# Mutating an antibody Fv against a cyanobacterial HTH containing protein

The target is an HTH containing protein from Cyanophyceae: MMKTSKPQQTQATVLKQIRETLSLTQFEFAAKTGISLSTIQRAESGQREPNLSYEQWKKFTSIARQAGFDPEKLPDRLSEKVAI

The starting Fv, each chain numbered sequentially: VH: EVQLVQSGAEVKKPGSSVKVSCKASGGTLSNYAINWVRQAPGQGLEWMGGIIPIYGRINYAQKFQGRVTITADESTSTAYMELSSLRSEDTAVYFCARGESTSPSEWDIWGQGTMVTVSS VL: QSVLTQPPSASGTPGLRVTISCSGSSSNIGLAIVNWYQHLPGTAPKLLIHSNNKRPSGVPDRFSGSKSGTSASLAISGLQSEDEADYYCAALDINSPGVVFGGGTKLTVL

In silico complex, binder last:
């Protein structure tokens, strides 16, 4: 049975979950990953799956690992919402 | 090589506060996350919170939000955990733990533990 | 009780194999790295397995970890009397949020 979160959104995209676990703003996350702010915004809203360069992907997976996420277990799409 | 040495056992009354120290020797705290874990008698391990130095942010377990304050003094290589408004349920052994700067819950060095007893 | 569920106890005979399960959800084991701790009463916990299945230096190769779906498992082969301890899984949980431990498994070696 899917769990819901009372004061926050019941589902959030994988990208947003990782960023918020690190307590980073979208702007700070863009700076650390090299992903443009607009790309992050659209991916976190679920509107568009980001096209990441190899370098962006490497930085993203490094940061995800540092946040405690297993990059090999994330959903296939970063813009997909996951249960909270 | 690196060791974490914690302050000694404490006996406290309900409603008071306790501040446990965790000093790193053979290294520094500037590049490492220090986390605090407790174990109440007959219970399992429970994460309380931790510092992630590379991002300059402290994370607290929801259960302890508002009662726990975690700080560090890099000049003395010492981390602190202060728990306020103590209750009998806070009787536990309190551990500090360090991982490399990169991974929460991956802690390879632990302090010896500090027994805190809260009795009325 | 615990977000990660472990059997409260397990037992094994010296020389044989025992496994300890850790059951979670899509908000933790399904997304996050799993670590395992060995805890001998009266001492500090010891990191036994990190990054799902990696052993830190000094941990014998008879300890192994695995993870599938929302569950993880610790296996101990060639069981020895010194393996008698409490064992905990740990992972990030996005709903807590923060680090969560399993309830612990007390392993008895007969």
């Amino acid at each position: 049975m899917m769990k819901t979160s009372k004061p926050q959104q019941t589902q959030a995209t994988v990208l947003k979950q990782i960023r918020e676990t690190l307590s980073l703003t979208q702007f700070e996350f863009a700076a650390k990953t090299g992903i443009s702010l607009s790309t992050i915004q659209r991916a976190e809203s679920g509107q568009r799956e980001p096209n990441l360069s190899y370098e962006q992907w490497k930085k993203f997976t490094s940061i995800a690992r540092q946040a405690g996420f297993d990059p090999e277990k994330l959903p296939d799409r970063l813009s997909e919402k996951v249960a909270i | 090589e690196v060791q974490l040495v914690q302050s000694g056992a404490e006996v406290k009354k309900p409603g008071s506060s306790v501040k446990v120290s965790c000093k790193a020797s053979g290294g520094t705290l500037s590049n490492y996350a220090i986390n605090w874990v407790r174990q109440a008698p007959g219970q399992g391990l429970e994460w309380m919170g931790g510092i992630i130095p590379i991002y300059g942010r402290i994370n607290y377990a929801q259960k302890f939000q508002g009662r726990v304050t975690i700080t560090a003094d890099e000049s003395t290589s010492t981390a602190y955990m202060e728990l306020s408004s103590l209750r009998s349920e806070d009787t536990a052994v309190y551990f500090c733990a360090r991982g490399e700067s990169t991974s929460p819950s991956e802690w390879d060095i632990w302090g010896q533990g500090t027994m805190v007893t809260v009795s009325s | 009780q615990s977000v990660l569920t472990q059997p409260p106890s397990a037992s094994g005979t010296p020389g044989l194999r025992v496994t300890i399960s850790c059951s979670g959800s899509s908000s933790n084991i399904g997304l996050a790295i799993v670590n395992w701790y060995q805890h001998l009463p009266g001492t500090a916990p010891k990191l036994l397995i990190h990054s799902n299945n990696k052993r830190p230096s000094g941990v014998p190769d008879r300890f192994s970890g695995s993870k599938s779906g929302t569950s993880a498992s610790l296996a101990i082969s060639g069981l020895q009397s010194e393996d008698e301890a409490d064992y905990y899984c740990a992972a990030l949980d996005i709903n807590s949020p923060g680090v969560v431990f399993g309830g612990g498994t007390k392993l008895t070696v007969l």

All structures and binding effects here are computed and would need experiments to confirm them.

## Round 1: L:L31→E

Does L:L31→E weaken the interaction? (H: and L: mark the binder's heavy and light chains; unprefixed residues are the target's.)

Yes, the predicted interaction is far weaker, and the starting design remains the template. Leucine packs against F69 and forms a backbone hydrogen bond with D70, whereas the mutant cannot be placed reliably. A negative charge probably sits poorly beside an aromatic ring and an aspartate.

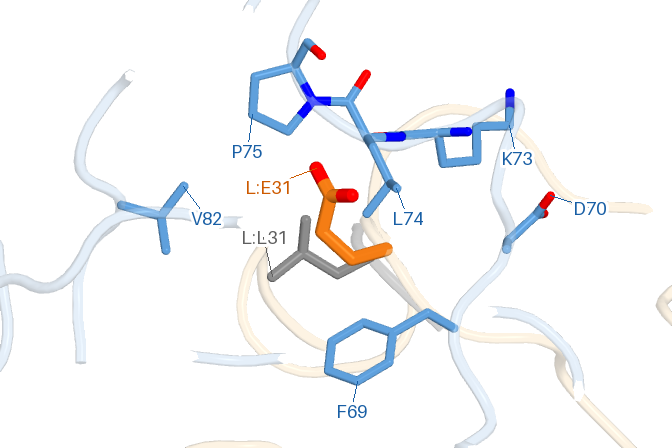
L:L31→E laid onto the earlier pose near F69 and D70, with the old side chain gray, the new one orange and target residues blue. Here and below, any dashes link polar atoms that lie close in one sampled model; the text goes by what most predictions agree on, which may be fewer bonds.

## Round 2: H:P104→H

Could you say whether the binder attaches better after H:P104→H?

Yes, it is predicted to attach better, and this becomes the template. Proline rests against A67 and G68; histidine instead makes a backbone hydrogen bond with Q66. Proline lacks an amide hydrogen and restricts the loop, so removing it may be what helps.

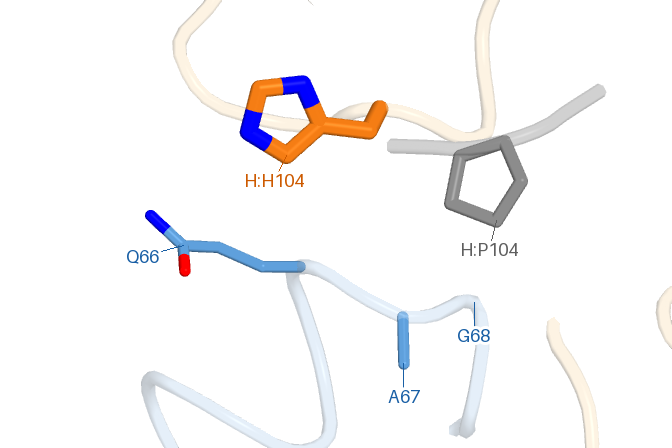
H:P104→H beside Q66, A67 and G68.

## Round 3: H:H104→I

Is binding worse or better with H:H104→I?

Neither; predicted binding is about the same, so histidine stays. Isoleucine keeps the backbone bond with Q66 and adds packing on A67, while L:I33 loses contact with R65. The shared bond may matter more here than the side chain.

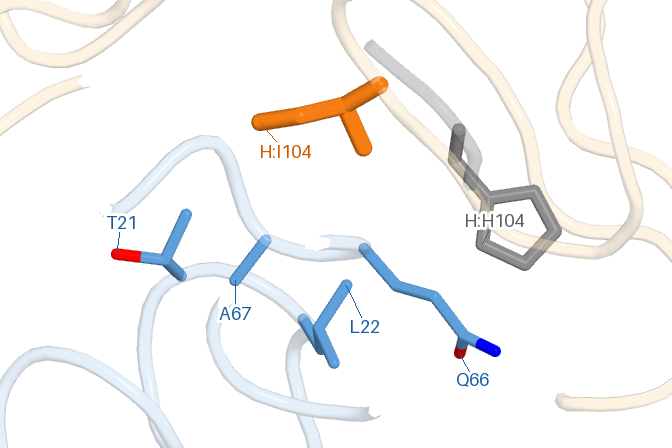
H:H104→I near T21, L22, Q66 and A67, with the old binder laid onto the new pose.

## Round 4: L:A32→K/L:I33→N/L:L92→N

Does L:A32→K/L:I33→N/L:L92→N loosen the complex?

Yes, greatly in the prediction, and the template stands. L:I33 and L:L92 both pack on F69 in the template, with L:A32 at its edge; the mutant has no dependable pose. Polar replacements plausibly strip this hydrophobic patch of its partners, though their effects cannot be separated.

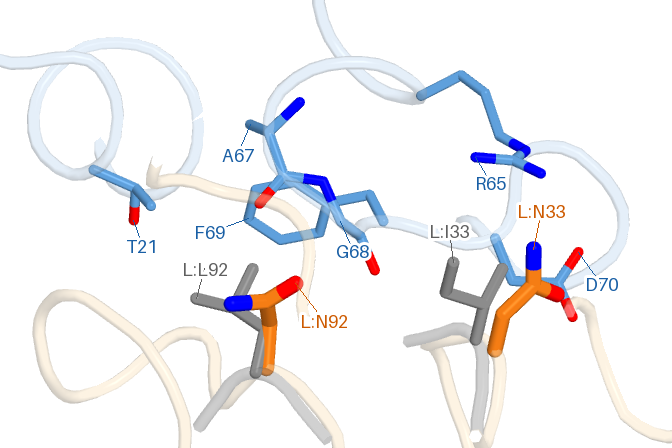
L:I33→N and L:L92→N laid onto the earlier pose near T21, G68, F69 and D70.

## Round 5: H:S105→R/L:G30→T/L:L31→P

Would the binder attach better after H:S105→R/L:G30→T/L:L31→P?

No, it is expected to attach less well, so these are dropped. Arginine gains packing on G68, and threonine, like glycine, only grazes K73. Proline keeps the D70 backbone bond but trades F69 for I84, while L:L92 leaves T21. Less cover on F69 may outweigh the gains.

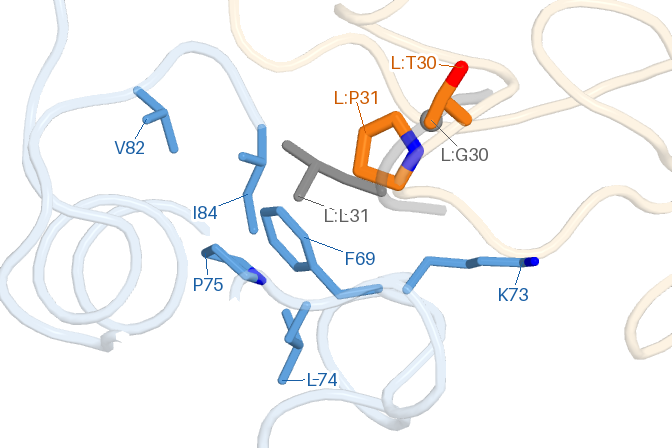
L:L31→P and L:G30→T near F69, K73 and I84.

## Round 6: L:L31→Y/L:I33→L

Is binding worse or better with L:L31→Y/L:I33→L?

Better, by prediction, and the pair enters the template. Tyrosine keeps the D70 backbone bond and, in place of F69, packs on K73, L74, P75 and I84, a largely nonpolar surface suited to a broad ring. L:L33 reproduces isoleucine's contacts. The pose shifts, with H:E100 and H:S101 replacing H:H104 as hydrogen-bond partners of Q66. Tyrosine looks the likelier contributor, though this round alone cannot show it.

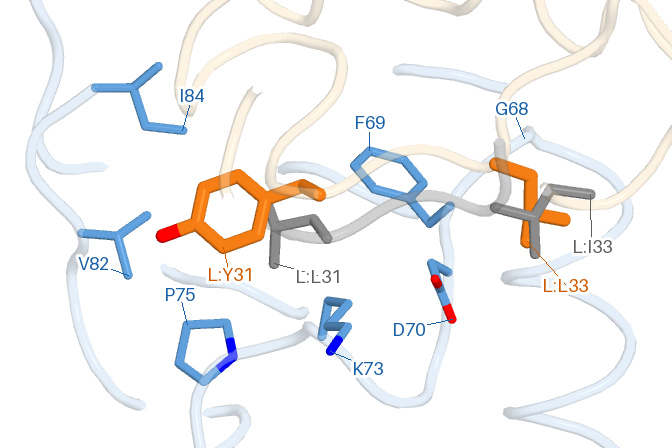
L:L31→Y and L:I33→L with F69, D70, K73, P75 and I84.

## Round 7: H:T102→L/L:L92→W

Does H:T102→L/L:L92→W weaken the interaction?

Yes, the modelled interaction weakens sharply, and neither mutation is kept. H:L102 reaches L22 and Q66, where threonine had no stable contact, but H:E100 loses its Q66 bond. Tryptophan packs on T21 and gives up leucine's hold on G68 and F69, suggesting it is too bulky for that spot.

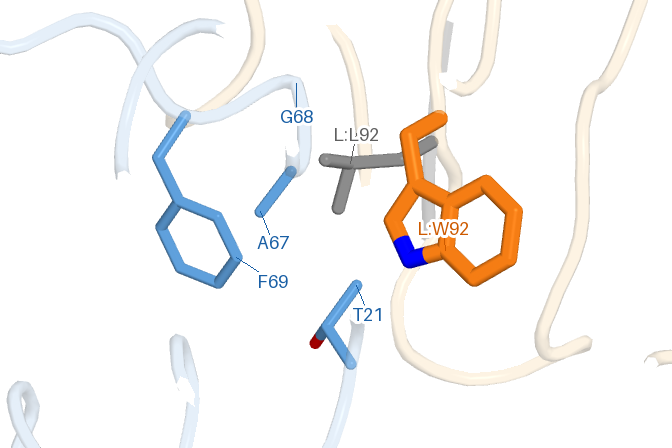
L:L92→W near T21, A67, G68 and F69.

## Round 8: H:Y55→N/H:S103→L/L:L92→F

Could you tell whether the binder attaches better after H:Y55→N/H:S103→L/L:L92→F?

No, predicted attachment is much poorer, leaving the template unchanged. Asparagine loses tyrosine's contacts with L24 and K32, and H:L103 cannot make serine's side-chain hydrogen bond to the A67 backbone. Phenylalanine keeps F69 but swaps G68 for T21. Any of the three could contribute.

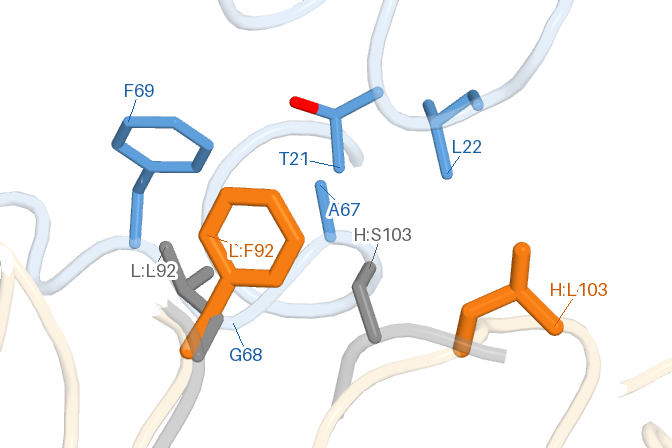
L:L92→F and H:S103→L near T21, L22, A67, G68 and F69.

## Round 9: L:L33→I/L:I94→Q

Is binding worse or better with L:L33→I/L:I94→Q?

Far worse, as computed, so the template holds. The mutant yields no trustworthy pose. Isoleucine at L:33 made the same contacts as leucine in earlier designs, so suspicion falls on glutamine, which replaces a hydrophobic partner of F69 and I84.

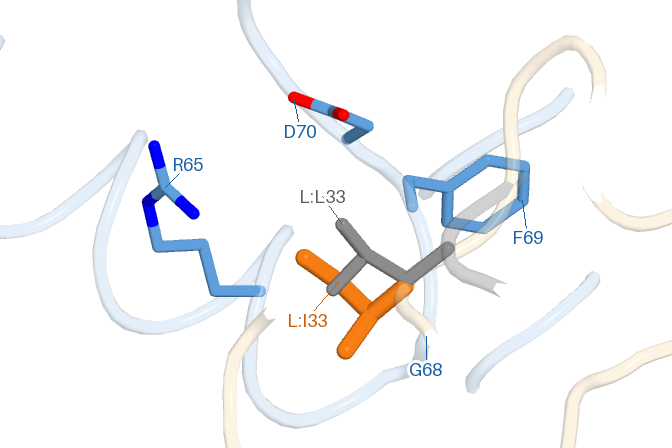
L:L33→I beside R65, G68, F69 and D70.

## Round 10: H:S101→N/L:Y31→R

Does H:S101→N/L:Y31→R weaken the binder's hold?

Yes, the predicted hold weakens, and the pair is set aside. Asparagine loses serine's contacts with Q66. Arginine keeps the D70 backbone bond and hydrogen-bonds to Q17 and the A83 backbone, but tyrosine's packing disappears as the pose shifts. The new polar bonds apparently do not repay these losses.

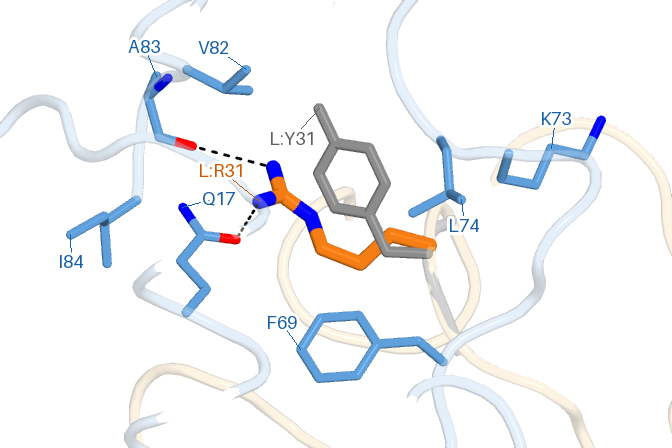
L:Y31→R near Q17, K73, A83 and I84.

## Round 11: H:R57→K/H:N59→Y/H:E100→Q

Would you say the binder attaches better after H:R57→K/H:N59→Y/H:E100→Q?

No, it is predicted to attach far less well, and the template is retained. Lysine preserves arginine's E28 salt bridge and bond to the S23 backbone, but not its packing on S23. Tyrosine loses asparagine's S23 hydrogen bond, and glutamine the backbone bond to Q66. These small losses may add up.

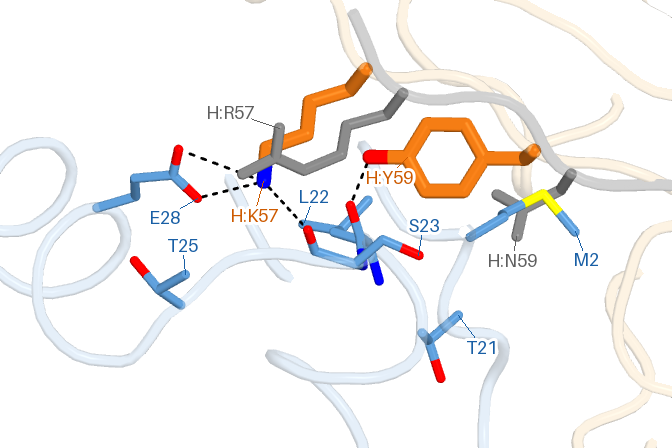
H:R57→K and H:N59→Y near L22, S23 and E28.

## Round 12: H:T102→L/H:H104→I/L:A32→M

Is binding worse or better with H:T102→L/H:H104→I/L:A32→M?

Predicted binding is better, and all three join the template. H:L102 gains packing on K32 and a backbone bond to Q66. H:I104 exchanges histidine's contacts around R65 and G68 for packing on T21, L22 and A67, and bonds to the Q66 backbone. Methionine packs on G68 and F69, which alanine only brushed. The pose shifts: L:Y31 reaches Q17, while H:E100 and H:S101 release Q66.

Wider hydrophobic coverage is a plausible explanation, but no one mutation can be credited. H:H104→I was neutral alone on an earlier template, and H:T102→L fared badly alongside L:L92→W.

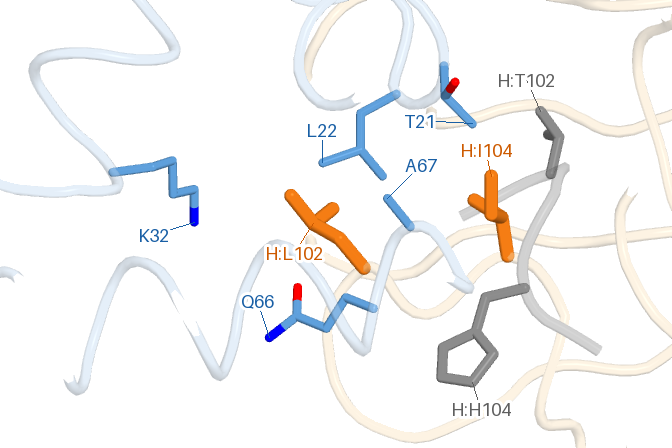
H:H104→I and H:T102→L near T21, L22, K32, Q66 and A67, with the old binder laid onto the new pose.

## Round 13: H:N59→L/H:L102→V/L:Y31→K

Does H:N59→L/H:L102→V/L:Y31→K weaken the interaction?

Yes, by a wide predicted margin, so none carries forward. H:L59 loses the S23 hydrogen bond, and the shorter valine touches Q66 but loses K32 and the backbone bond. In a shifted pose, lysine bonds to Q17, D70 and A83 without tyrosine's packing. As with arginine, polar bonds seem a poor substitute for the ring.

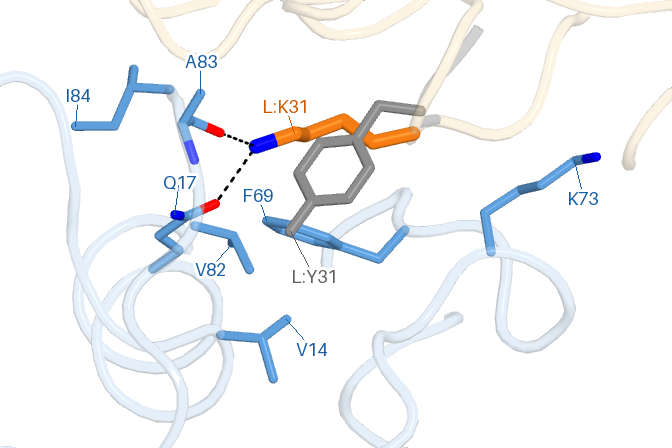
L:Y31→K near Q17, F69, V82, A83 and I84.

## Round 14: L:Y31→L

Could you say whether the binder attaches better after L:Y31→L?

No, it attaches less well in the model, so tyrosine stays. Leucine retains F69, V82 and the D70 backbone bond, but loses Q17, K73 and I84. This lone mutation isolates tyrosine's advantage, which probably comes from its broader ring and hydrogen-bonding hydroxyl.

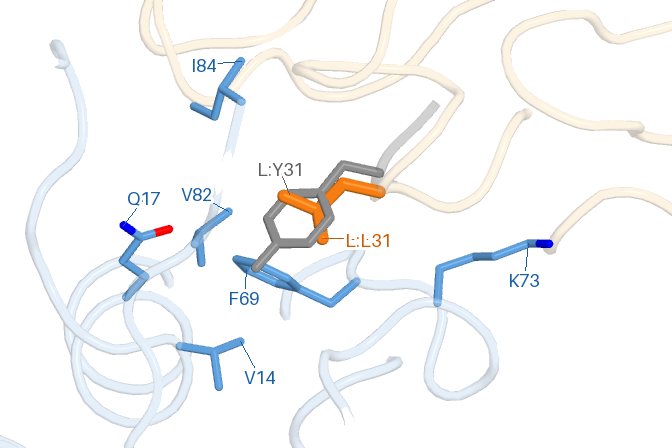
L:Y31→L near Q17, F69, K73, V82 and I84.

## Round 15: H:I104→K/H:S105→P/L:S27→V

Is binding worse or better with H:I104→K/H:S105→P/L:S27→V?

Worse, according to the prediction, and the template is kept. Lysine packs on Q66 and G68 but abandons T21, L22, A67 and the Q66 backbone bond. Proline loses serine's faint touch on G68, while valine gains packing on I84. The pose shifts and H:Y55 leaves L24 and E28. Lost heavy-chain packing is a likely cause.

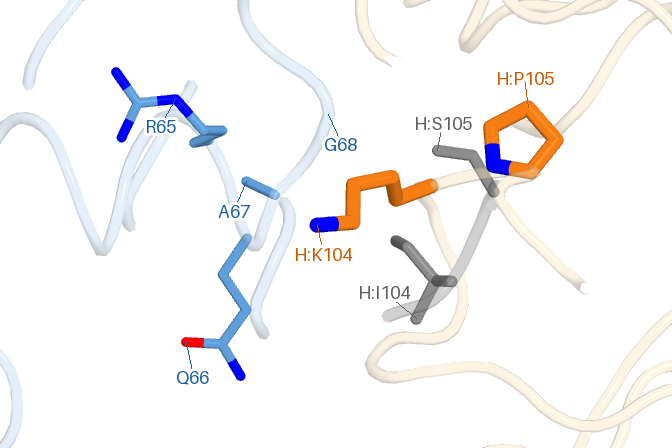
H:I104→K and H:S105→P near R65, Q66, A67 and G68, with the old binder laid onto the new pose.

## The best design

Which design comes out ahead?

The round 12 design, carrying H:T102→L/H:P104→I/L:L31→Y/L:A32→M/L:I33→L, has a confidently modelled interface and is predicted to bind far better than the start.

Its sequence: VH: EVQLVQSGAEVKKPGSSVKVSCKASGGTLSNYAINWVRQAPGQGLEWMGGIIPIYGRINYAQKFQGRVTITADESTSTAYMELSSLRSEDTAVYFCARGESLSISEWDIWGQGTMVTVSS VL: QSVLTQPPSASGTPGLRVTISCSGSSSNIGYMLVNWYQHLPGTAPKLLIHSNNKRPSGVPDRFSGSKSGTSASLAISGLQSEDEADYYCAALDINSPGVVFGGGTKLTVL

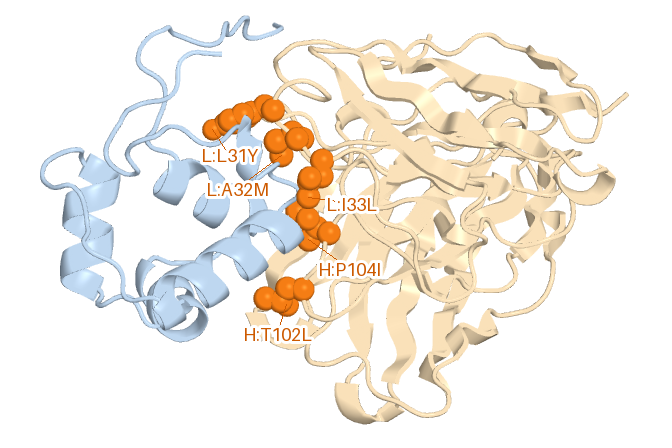
The final complex, with the target pale blue, the binder pale orange and side chains that differ from the start as orange spheres.

## What does this target want from a binder?

The predictions favor hydrophobic cover around G68 and F69 from L:M32, L:L33 and L:I94, with backbone bonds from L:33 to G68 and L:31 to D70. The best-supported side-chain choice is tyrosine at L:31, spanning Q17, F69, K73, V82 and I84.

On the heavy chain, they favor aliphatic residues at H:102 and H:104, covering K32, T21, L22 and A67 while their backbones bond to Q66, and the ring of H:Y55 against L24, E28 and K32. Polar partners complete the interface: H:R57 with E28, H:N59 with S23, H:E106 with R65, and L:N52 and L:K67 with D70.

The predictions argue against charge at L:31 and proline at H:104. On the weaker evidence of combined mutations, they also disfavor polar residues around F69, replacing leucine at L:92, and giving up the S23 hydrogen bond from H:N59.